# A nanobody against a Clostridium DUF3139 protein

The starting design is a nanobody (VHH) of 117 residues with no reliably modelled position on its target, a DUF3139 domain-containing protein from Clostridium. All structures and binding effects described here are computed rather than measured.

Target sequence: MFDKLNKKWITKHKIVTVLIGLCFTQMAVIGYKKYQVYNNVRAYLINTKGYKAQNIKKIKVTHTYLGIILGPSSYPISVVFTDEPNALYQYAGYDKIYQLGVAGKPNEGKDFKYFEKPNVSK

Starting design: EVQLVESGGGLVQPGRSLTLSCAASGSKVYLYLMGWYRQAPGKQRELVAAIAGEHTYYADSVKGRFTISRDNAKNSIYLQMNSLRPEDTALYYCARILFFDGELMYWGQGTQVTVSS

Predicted structure:
Amino acid sequence: MFDKLNKKWITKHKIVTVLIGLCFTQMAVIGYKKYQVYNNVRAYLINTKGYKAQNIKKIKVTHTYLGIILGPSSYPISVVFTDEPNALYQYAGYDKIYQLGVAGKPNEGKDFKYFEKPNVSK
Amino acid sequence: EVQLVESGGGLVQPGRSLTLSCAASGSKVYLYLMGWYRQAPGKQRELVAAIAGEHTYYADSVKGRFTISRDNAKNSIYLQMNSLRPEDTALYYCARILFFDGELMYWGQGTQVTVSS
């Protein structure tokens, strides 16, 4: 009797332990991918766009399963530049980074300095 | 203070086409991630298509049938809906899409599309 009850308890604990381990593995994968995306967008801004590191105030990478443009699992990117504190630039991608658009306001009397015009005619 | 005005909805037979228009004022649409949402009775509002720069996105249910486009001169976005089905019946909204807290999504009033067999 006790051996059978202990076996059921051990089996339940093994199942719960496996489920917990799968959760931690998923969180670690998301964290690693956030870090990769952070590095890729920073490299894009500095190396591809030629911006200085001091002009980049903040890079925020988030994860969502409901990413609209990037599919069911995605890493939206927000960037604030030092000289445009009220503008929030939105990027997407993983290996190849691209700008989605901008939110907020430019400096008074000026255009959005870091906006990337679409490659489309009028 | 972005204002969005949808138009072009109506009653159509299955298999026919409609073009929805969304005219924007107060700001230029090419600066933003823009999209079309729809809401059928008793269902949650869902994204149908989106455009940002040269990139487009489509929900699986409309891929190959719907096309989003932008006209920067008219400061407008469009949704070309081909091969319409009864399940496409919904109120369609033009929207400026945001991914983060603290920013408002701007919605139009919506335009009704009814696909009746």
């Amino acid at each position: 009797m006790f051996d059978k009850l202990n076996k059921k308890w051990i089996t339940k604990h093994k199942i719960v332990t496996v489920l917990i381990g799968l959760c931690f593995t998923q969180m670690a994968v998301i964290g690693y991918k956030k870090y990769q995306v952070y590095n890729n967008v920073r490299a894009y801004l500095i190396n591809t766009k030629g911006y200085k590191a001091q002009n980049i105030k903040k890079i925020k990478v988030t994860h969502t399963y409901l990413g609209i443009i990037l599919g069911p699992s995605s890493y939206p990117i927000s960037v604030v530049f030092t000289d445009e504190p009220n503008a929030l630039y939105q990027y997407a991608g993983y290996d190849k980074i691209y700008q989605l658009g901008v939110a907020g306001k430019p400096n008074e009397g000026k255009d959005f300095k870091y906006f990337e015009k679409p490659n489309v005619s009028k | 203070e972005v204002q969005l005005v949808e138009s072009g909805g109506g009653l159509v037979q299955p298999g026919r086409s409609l073009t929805l228009s969304c005219a924007a004022s107060g700001s230029k649409v090419y600066l933003y991630l823009m999209g079309w949402y729809r809401q059928a009775p008793g269902k949650q509002r869902e994204l149908v298509a989106a455009i940002a720069g040269e990139h487009t996105y489509y929900a699986d249910s409309v891929k190959g049938r719907f096309t989003i486009s932008r006209d920067n001169a008219k400061n407008s976005i469009y949704l070309q809906m081909n091969s319409l089905r009864p399940e496409d019946t919904a109120l369609y909204y033009c929207a400026r899409i945001l991914f983060f807290d603290g920013e408002l999504m701007y919605w139009g009033q919506g335009t009704q599309v009814t696909v009746s067999s």

Residues are numbered sequentially along each chain, not by an antibody scheme. Every mutation is in one of the binder's loops, CDR1, CDR2 or CDR3. Each candidate is made from the running best and compared with it.

## The binding loops

What happens with Tyr57 to Arg in CDR2, plus Ile97 to Ala and Phe99 to Tyr in CDR3?

Prediction: The calculation disfavors the combination. It adds a charge, shortens a hydrophobic side chain and adds a hydroxyl, but neither design can be placed reliably, so the cause is unclear.

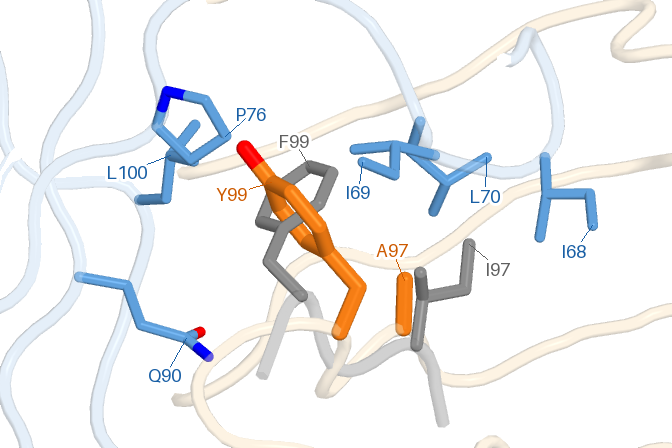
Phe99 to Tyr and Ile97 to Ala, with old side chains in gray, new ones in orange and target residues, including Leu70, Pro76 and Gln90, in blue. These views use one predicted model apiece and draw its polar contacts as dashes; only those that persist from model to model count as bonds in the text.

What about Tyr30 to Met, Ala52 to Val and Phe100 to Val, one in each loop?

Prediction: This set is predicted to be damaging, and the starting design remains the running best. Aromatic rings leave CDR1 and CDR3 while CDR2 gains bulk, though there is again no dependable interface to interpret.

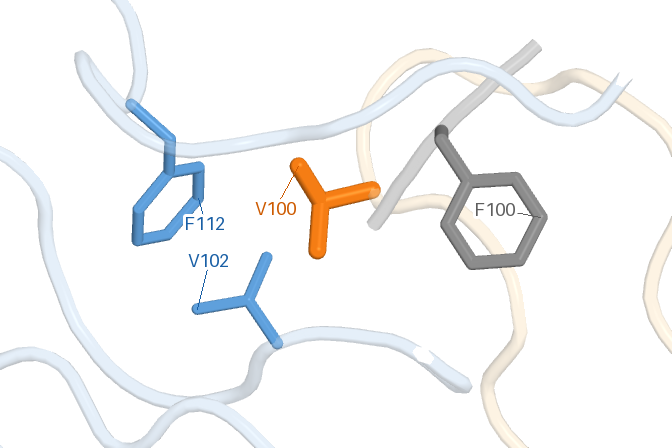
Phe100 to Val near target Val102 and Phe112, with the old binder laid onto the new pose.

How does Tyr57 to Phe in CDR2 fare?

Prediction: It is predicted to stabilize the complex and is carried forward. The binder now has a defined position, with Phe57 against target Leu70, Tyr98 and Leu100. Removing the hydroxyl plausibly suits this hydrophobic patch, since burying a polar group without a partner is costly.

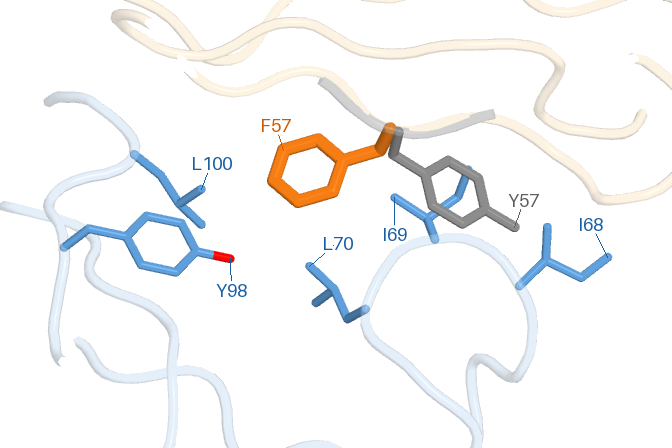
Tyr57 to Phe beside target Leu70, Tyr98 and Leu100.

## CDR1 and the surface around target Val102

What does Tyr32 to Leu in CDR1 do?

Prediction: The candidate is predicted to bind more weakly. Tyr32 only grazes target Leu100 and Val102, yet with leucine the binder's placement becomes uncertain. The ring may support the shape of the loop.

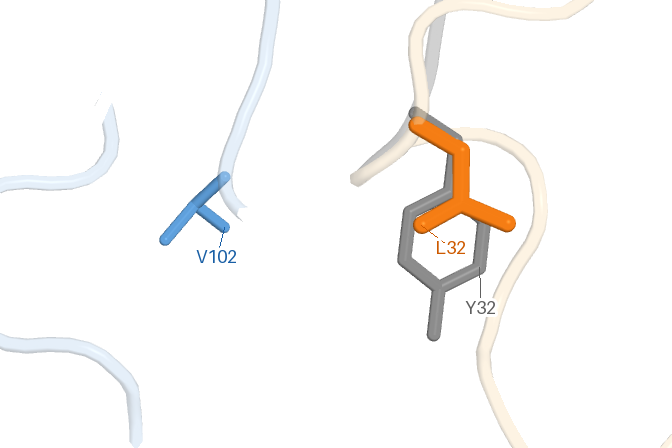
Tyr32 to Leu next to target Val102.

And the neighboring mutation, Leu31 to Tyr?

Prediction: This is predicted to be advantageous and joins the running best. Both residues form a main-chain hydrogen bond with target Val102 and lie against Val102, Phe112 and Phe115. An aromatic ring may fit the target's phenylalanines better, although binder Phe57, Phe99 and Phe100 each give up some packing.

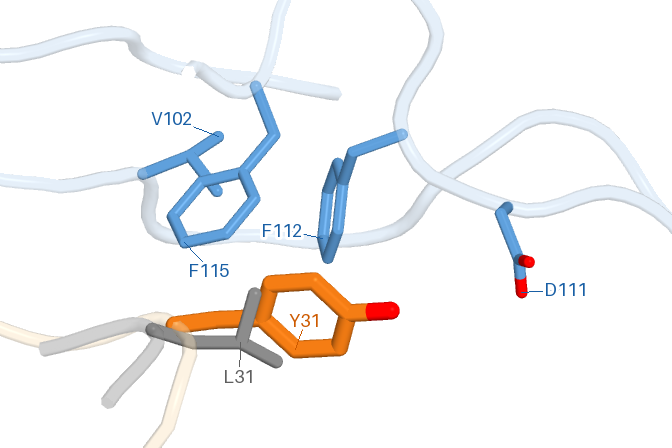
Leu31 to Tyr among target Val102, Asp111, Phe112 and Phe115.

What follows from Tyr30 to Phe and Leu33 to Phe in CDR1, with Ile97 to Thr in CDR3?

Prediction: Together they are predicted to destabilize the complex severely. Phe30 keeps target Phe115 but loses Pro118, the larger Phe33 reaches target Pro72 and Leu100, and Thr97 loses isoleucine's faint contact with target Ile69 and Gln90. The binder shifts, and its Glu54 loses a hydrogen bond to target Asn119. No single mutation can be blamed.

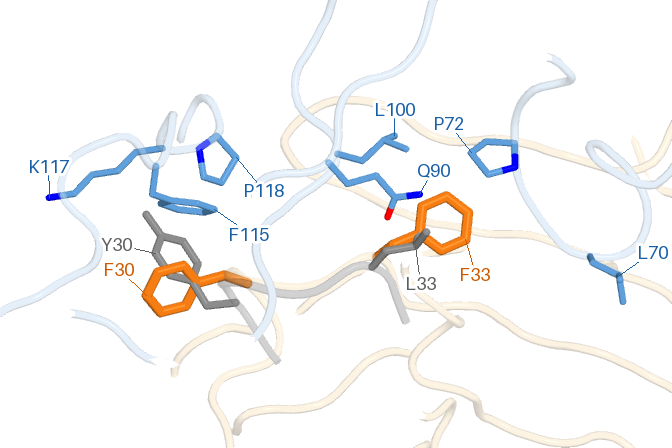
Tyr30 to Phe and Leu33 to Phe with target Pro72, Leu100, Phe115 and Pro118.

## CDR2 and CDR3 near target Ile69 and Gln90

How does the return of Phe57 to Tyr in CDR2 compare?

Prediction: The calculation disfavors it. Phe57 now rests on target Ile69, Leu70 and Gly71, whereas tyrosine retains only Ile69. This fits the idea that a hydroxyl is poorly suited to that nonpolar loop.

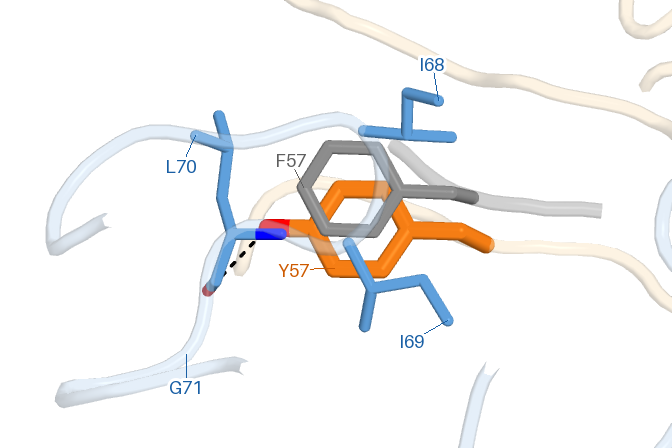
Phe57 to Tyr beside target Ile69, Leu70 and Gly71.

What if Phe57 to Tyr comes with Leu98 to Val and Phe100 to Tyr in CDR3?

Prediction: The set is predicted to be tolerated, leaving the running best unchanged. Tyr57 again meets only target Ile69, but Val98 sits more closely on target Ala103, and Tyr100 reaches target Lys60 as well as Leu88. The CDR3 mutations may offset the cost of Tyr57, though their shares cannot be separated.

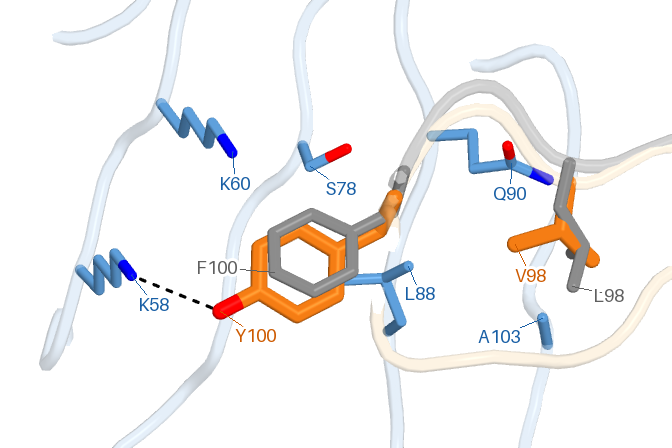
Phe100 to Tyr and Leu98 to Val with target Lys60, Leu88, Gln90 and Ala103.

What is the effect of Leu98 to Ser alone?

Prediction: The candidate is predicted to bind much more tightly and becomes the running best. Local contacts do not explain this, as both residues merely brush target Gln90 and Ala103. Elsewhere, binder Tyr32 gains target Phe112 and binder Phe100 gains target Thr62 and Ser78, while binder Tyr31 loses its packing against target Val102. A small polar residue may let the loops settle differently.

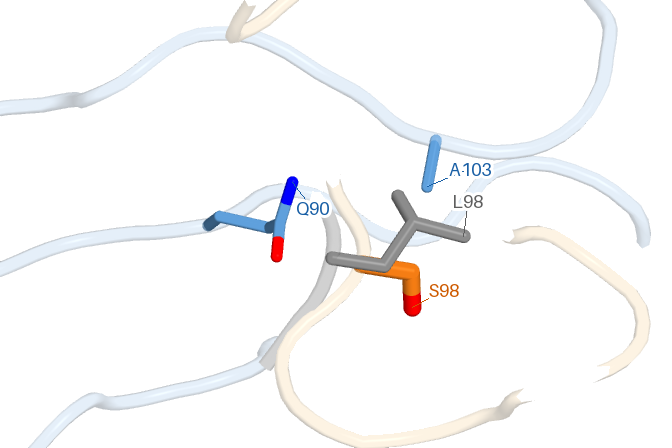
Leu98 to Ser near target Gln90 and Ala103.

## Along the target strand from Tyr98 to Ala103

How does Tyr31 to Ile in CDR1 fare?

Prediction: It is predicted to be very harmful. Isoleucine keeps the main-chain bond to target Val102 and the contacts with Phe112 and Phe115, but cannot replace the hydrogen bond tyrosine now makes to target Asp111. Binder Tyr32 also loses target Ala103 and its bond to the Gly104 backbone. These losses probably matter in this setting.

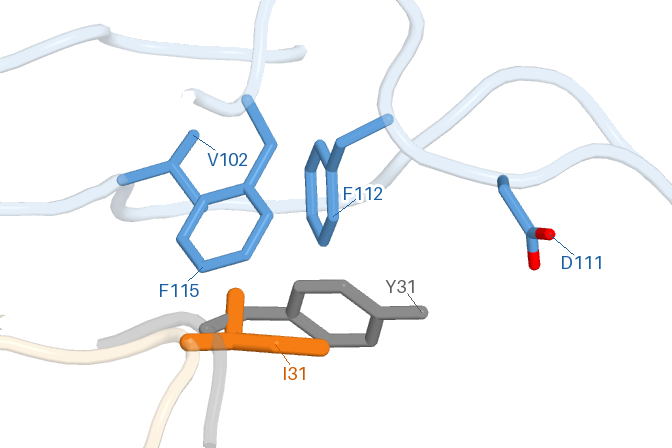
Tyr31 to Ile among target Val102, Asp111, Phe112 and Phe115.

What if Tyr31 to Ile comes with Ala52 to Gly in CDR2 and Phe99 to Met in CDR3?

Prediction: The calculation favors this combination, and all three mutations are carried forward. Ile31 still lacks the bond to target Asp111, but now nestles against Val102. Gly52 has less contact with target Leu100 than alanine did, while binder Gly53 gains a main-chain hydrogen bond to that leucine. Flexible Met99 trades target Leu70 for packing against Gln90 and Leu100, keeping Pro76.

A closer fit along the strand may be responsible. Since Ile31 alone is strongly disfavored, one or both of its companions apparently compensate.

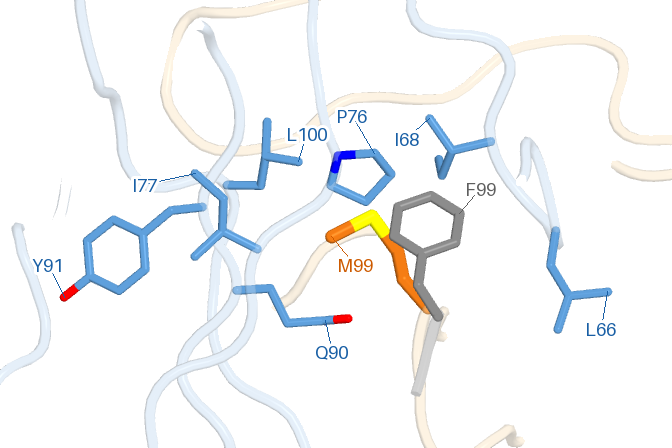
Phe99 to Met with target Pro76, Gln90, Leu100 and their neighbors.

What does His55 to Ile in CDR2 do?

Prediction: It is predicted to destabilize the complex. Isoleucine keeps histidine's contact with target Tyr98 and adds Leu100, but binder Tyr32 loses target Val102 and Phe112. Extra hydrophobic contact here may come at the expense of the fit in CDR1.

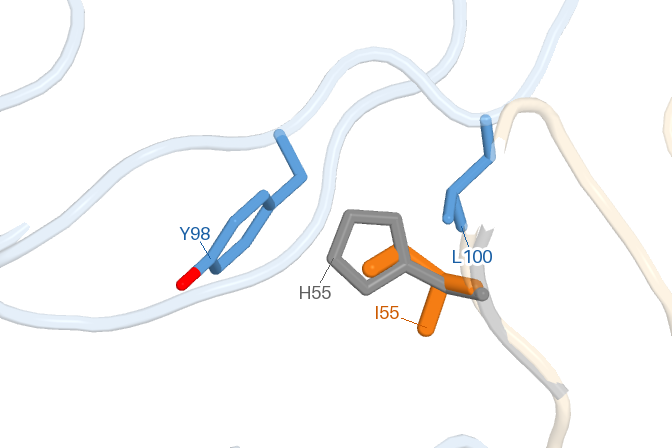
His55 to Ile beside target Tyr98 and Leu100.

## The surfaces flanking the strand

What happens with Phe100 to Gly in CDR3?

Prediction: The mutation is predicted to be harmless, with no gain, so Phe100 stays. The ring spans target Lys60, Thr62, Pro76, Ile77 and Ser78, whereas glycine only skims target Leu88. The contacts do not explain why losing so broad a footprint costs so little.

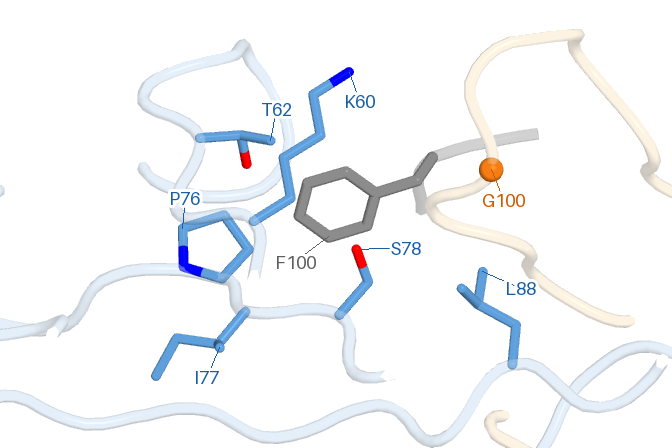
Phe100 to Gly with target Lys60, Thr62, Pro76, Ile77, Ser78 and Leu88.

And Arg96 to Met, at the base of CDR3?

Prediction: This candidate is predicted to bind far more weakly. Arginine has only marginal contact with target Gly104, and methionine has no persistent target contact. The binder shifts, its Tyr32 leaving target Val102 and Phe112 and its framework Leu47 leaving target Ile68. Arginine's charged, hydrogen-bonding tip may help organize the binder's own loops.

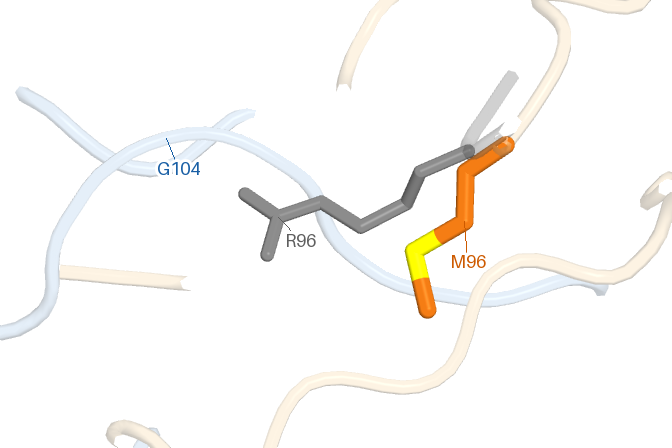
Arg96 to Met near target Gly104.

How does Glu54 to Gly in CDR2 compare?

Prediction: It is predicted to be tolerated, but is not carried forward. Glutamate lies against target Pro118 and Asn119 and bonds to the Asn119 backbone, while glycine hardly reaches Pro118. The bond may be worth little if water can readily replace it.

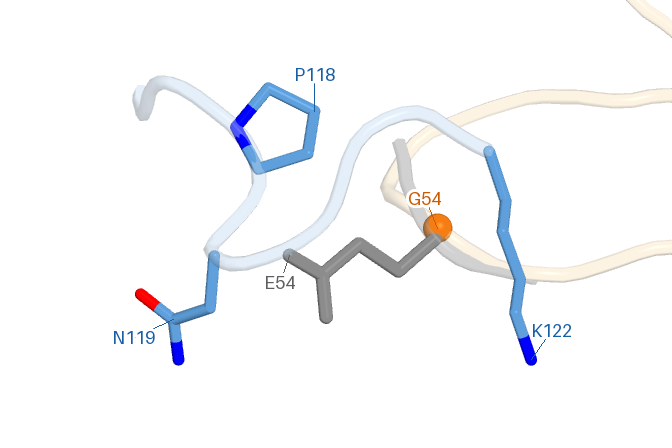
Glu54 to Gly near target Pro118, Asn119 and Lys122.

## Around target Gln90, Leu100 and Val102

What is the effect of Ile97 to Asp in CDR3?

Prediction: It is predicted to be damaging. The hydrogen bond from this residue's backbone to target Gln90 survives, but binder Tyr32 loses target Val102. Replacing a hydrophobic side chain with a charged one may disturb nearby loop packing.

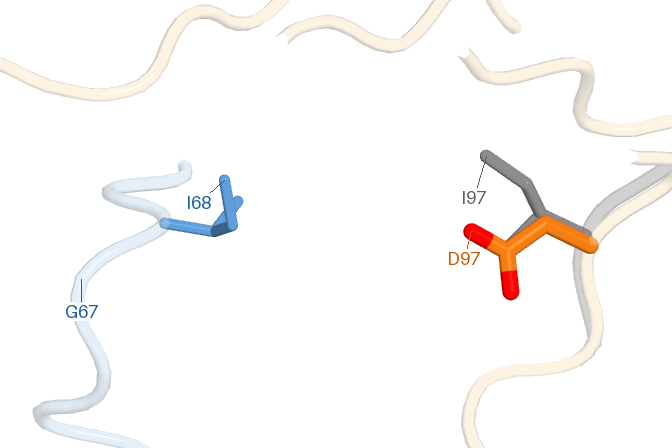
Ile97 to Asp near target Gly67 and Ile68.

What about Tyr32 to Val in CDR1?

Prediction: The calculation strongly disfavors it. Tyrosine rests against target Val102 and Phe112, while the shorter valine makes only glancing contact with target Leu100, Gly101 and Val102. The binder moves, and its Met99 loses the backbone bond to target Gln90. As with leucine earlier, an aliphatic side chain seems a poor substitute for this ring.

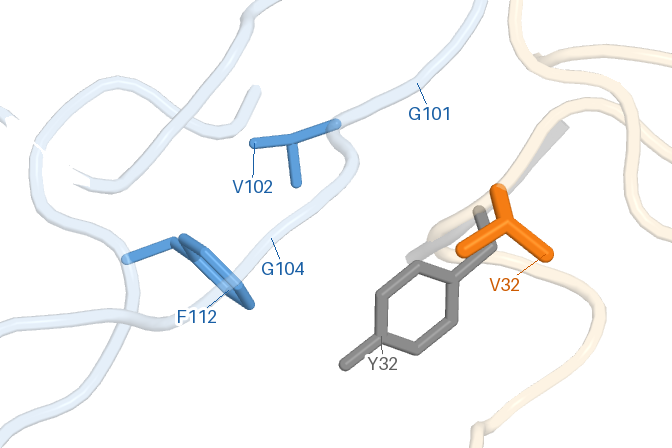
Tyr32 to Val with target Gly101, Val102, Gly104 and Phe112.

What follows from Gly53 to Phe in CDR2, with Arg96 to Tyr and Leu104 to Asn in CDR3?

Prediction: The combination is predicted to be very harmful, and the binder can no longer be placed reliably. Beforehand, Gly53 bonds to the backbone of target Leu100, and Leu104 covers target Leu88, Ala103 and Gly104. Crowding at the strand, loss of arginine and loss of hydrophobic cover could each contribute.

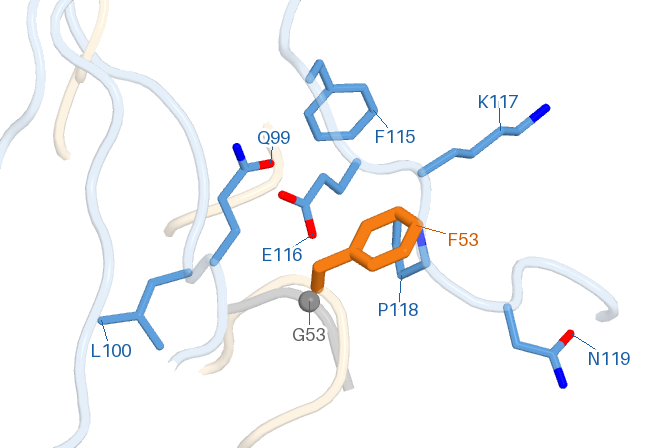
Gly53 to Phe near target Gln99, Leu100, Phe115 and Pro118, with the candidate laid onto the earlier design's pose.

## The whole interface

The best design overall carries Leu31 to Ile, Ala52 to Gly, Tyr57 to Phe, Leu98 to Ser and Phe99 to Met. It is predicted to bind far more tightly than the starting design, through a confidently modelled interface.

Final design: EVQLVESGGGLVQPGRSLTLSCAASGSKVYIYLMGWYRQAPGKQRELVAAIGGEHTFYADSVKGRFTISRDNAKNSIYLQMNSLRPEDTALYYCARISMFDGELMYWGQGTQVTVSS

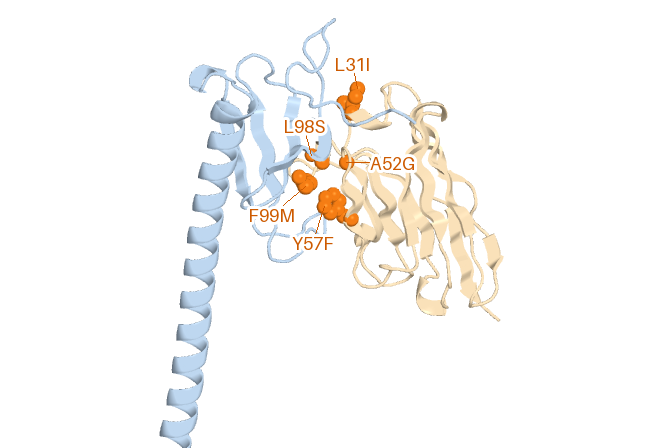
The whole final complex, with the target in pale blue, the binder in pale orange and side chains that differ from the start as orange spheres.

## What this target wants from a binder

The predictions favor main-chain hydrogen bonds surrounded by hydrophobic packing. Binder residues 31 and 53 pair with the backbone of target Val102 and Leu100, while the backbones of binder residues 97 and 99 bond to target Gln90.

Among binder side chains, they favor Tyr32 against target Val102 and Phe112, a hydroxyl-free Phe57 against target Leu70 and Leu100, and a small polar Ser98. Position 31 depends on context: tyrosine is preferred with Ala52 and Phe99, while isoleucine is favored as a set with Gly52 and Met99. Binder Tyr30, Leu33, Gly53 and Leu104 also line the interface, though they are only mutated in combinations.

The calculations advise against aliphatic replacements for binder Tyr32, isoleucine at 55, aspartate at 97 and removal of Arg96. Contact alone is a poor guide: binder Phe100 and Glu54 can each become glycine at little predicted cost, whereas Arg96 appears important despite scarcely meeting the target.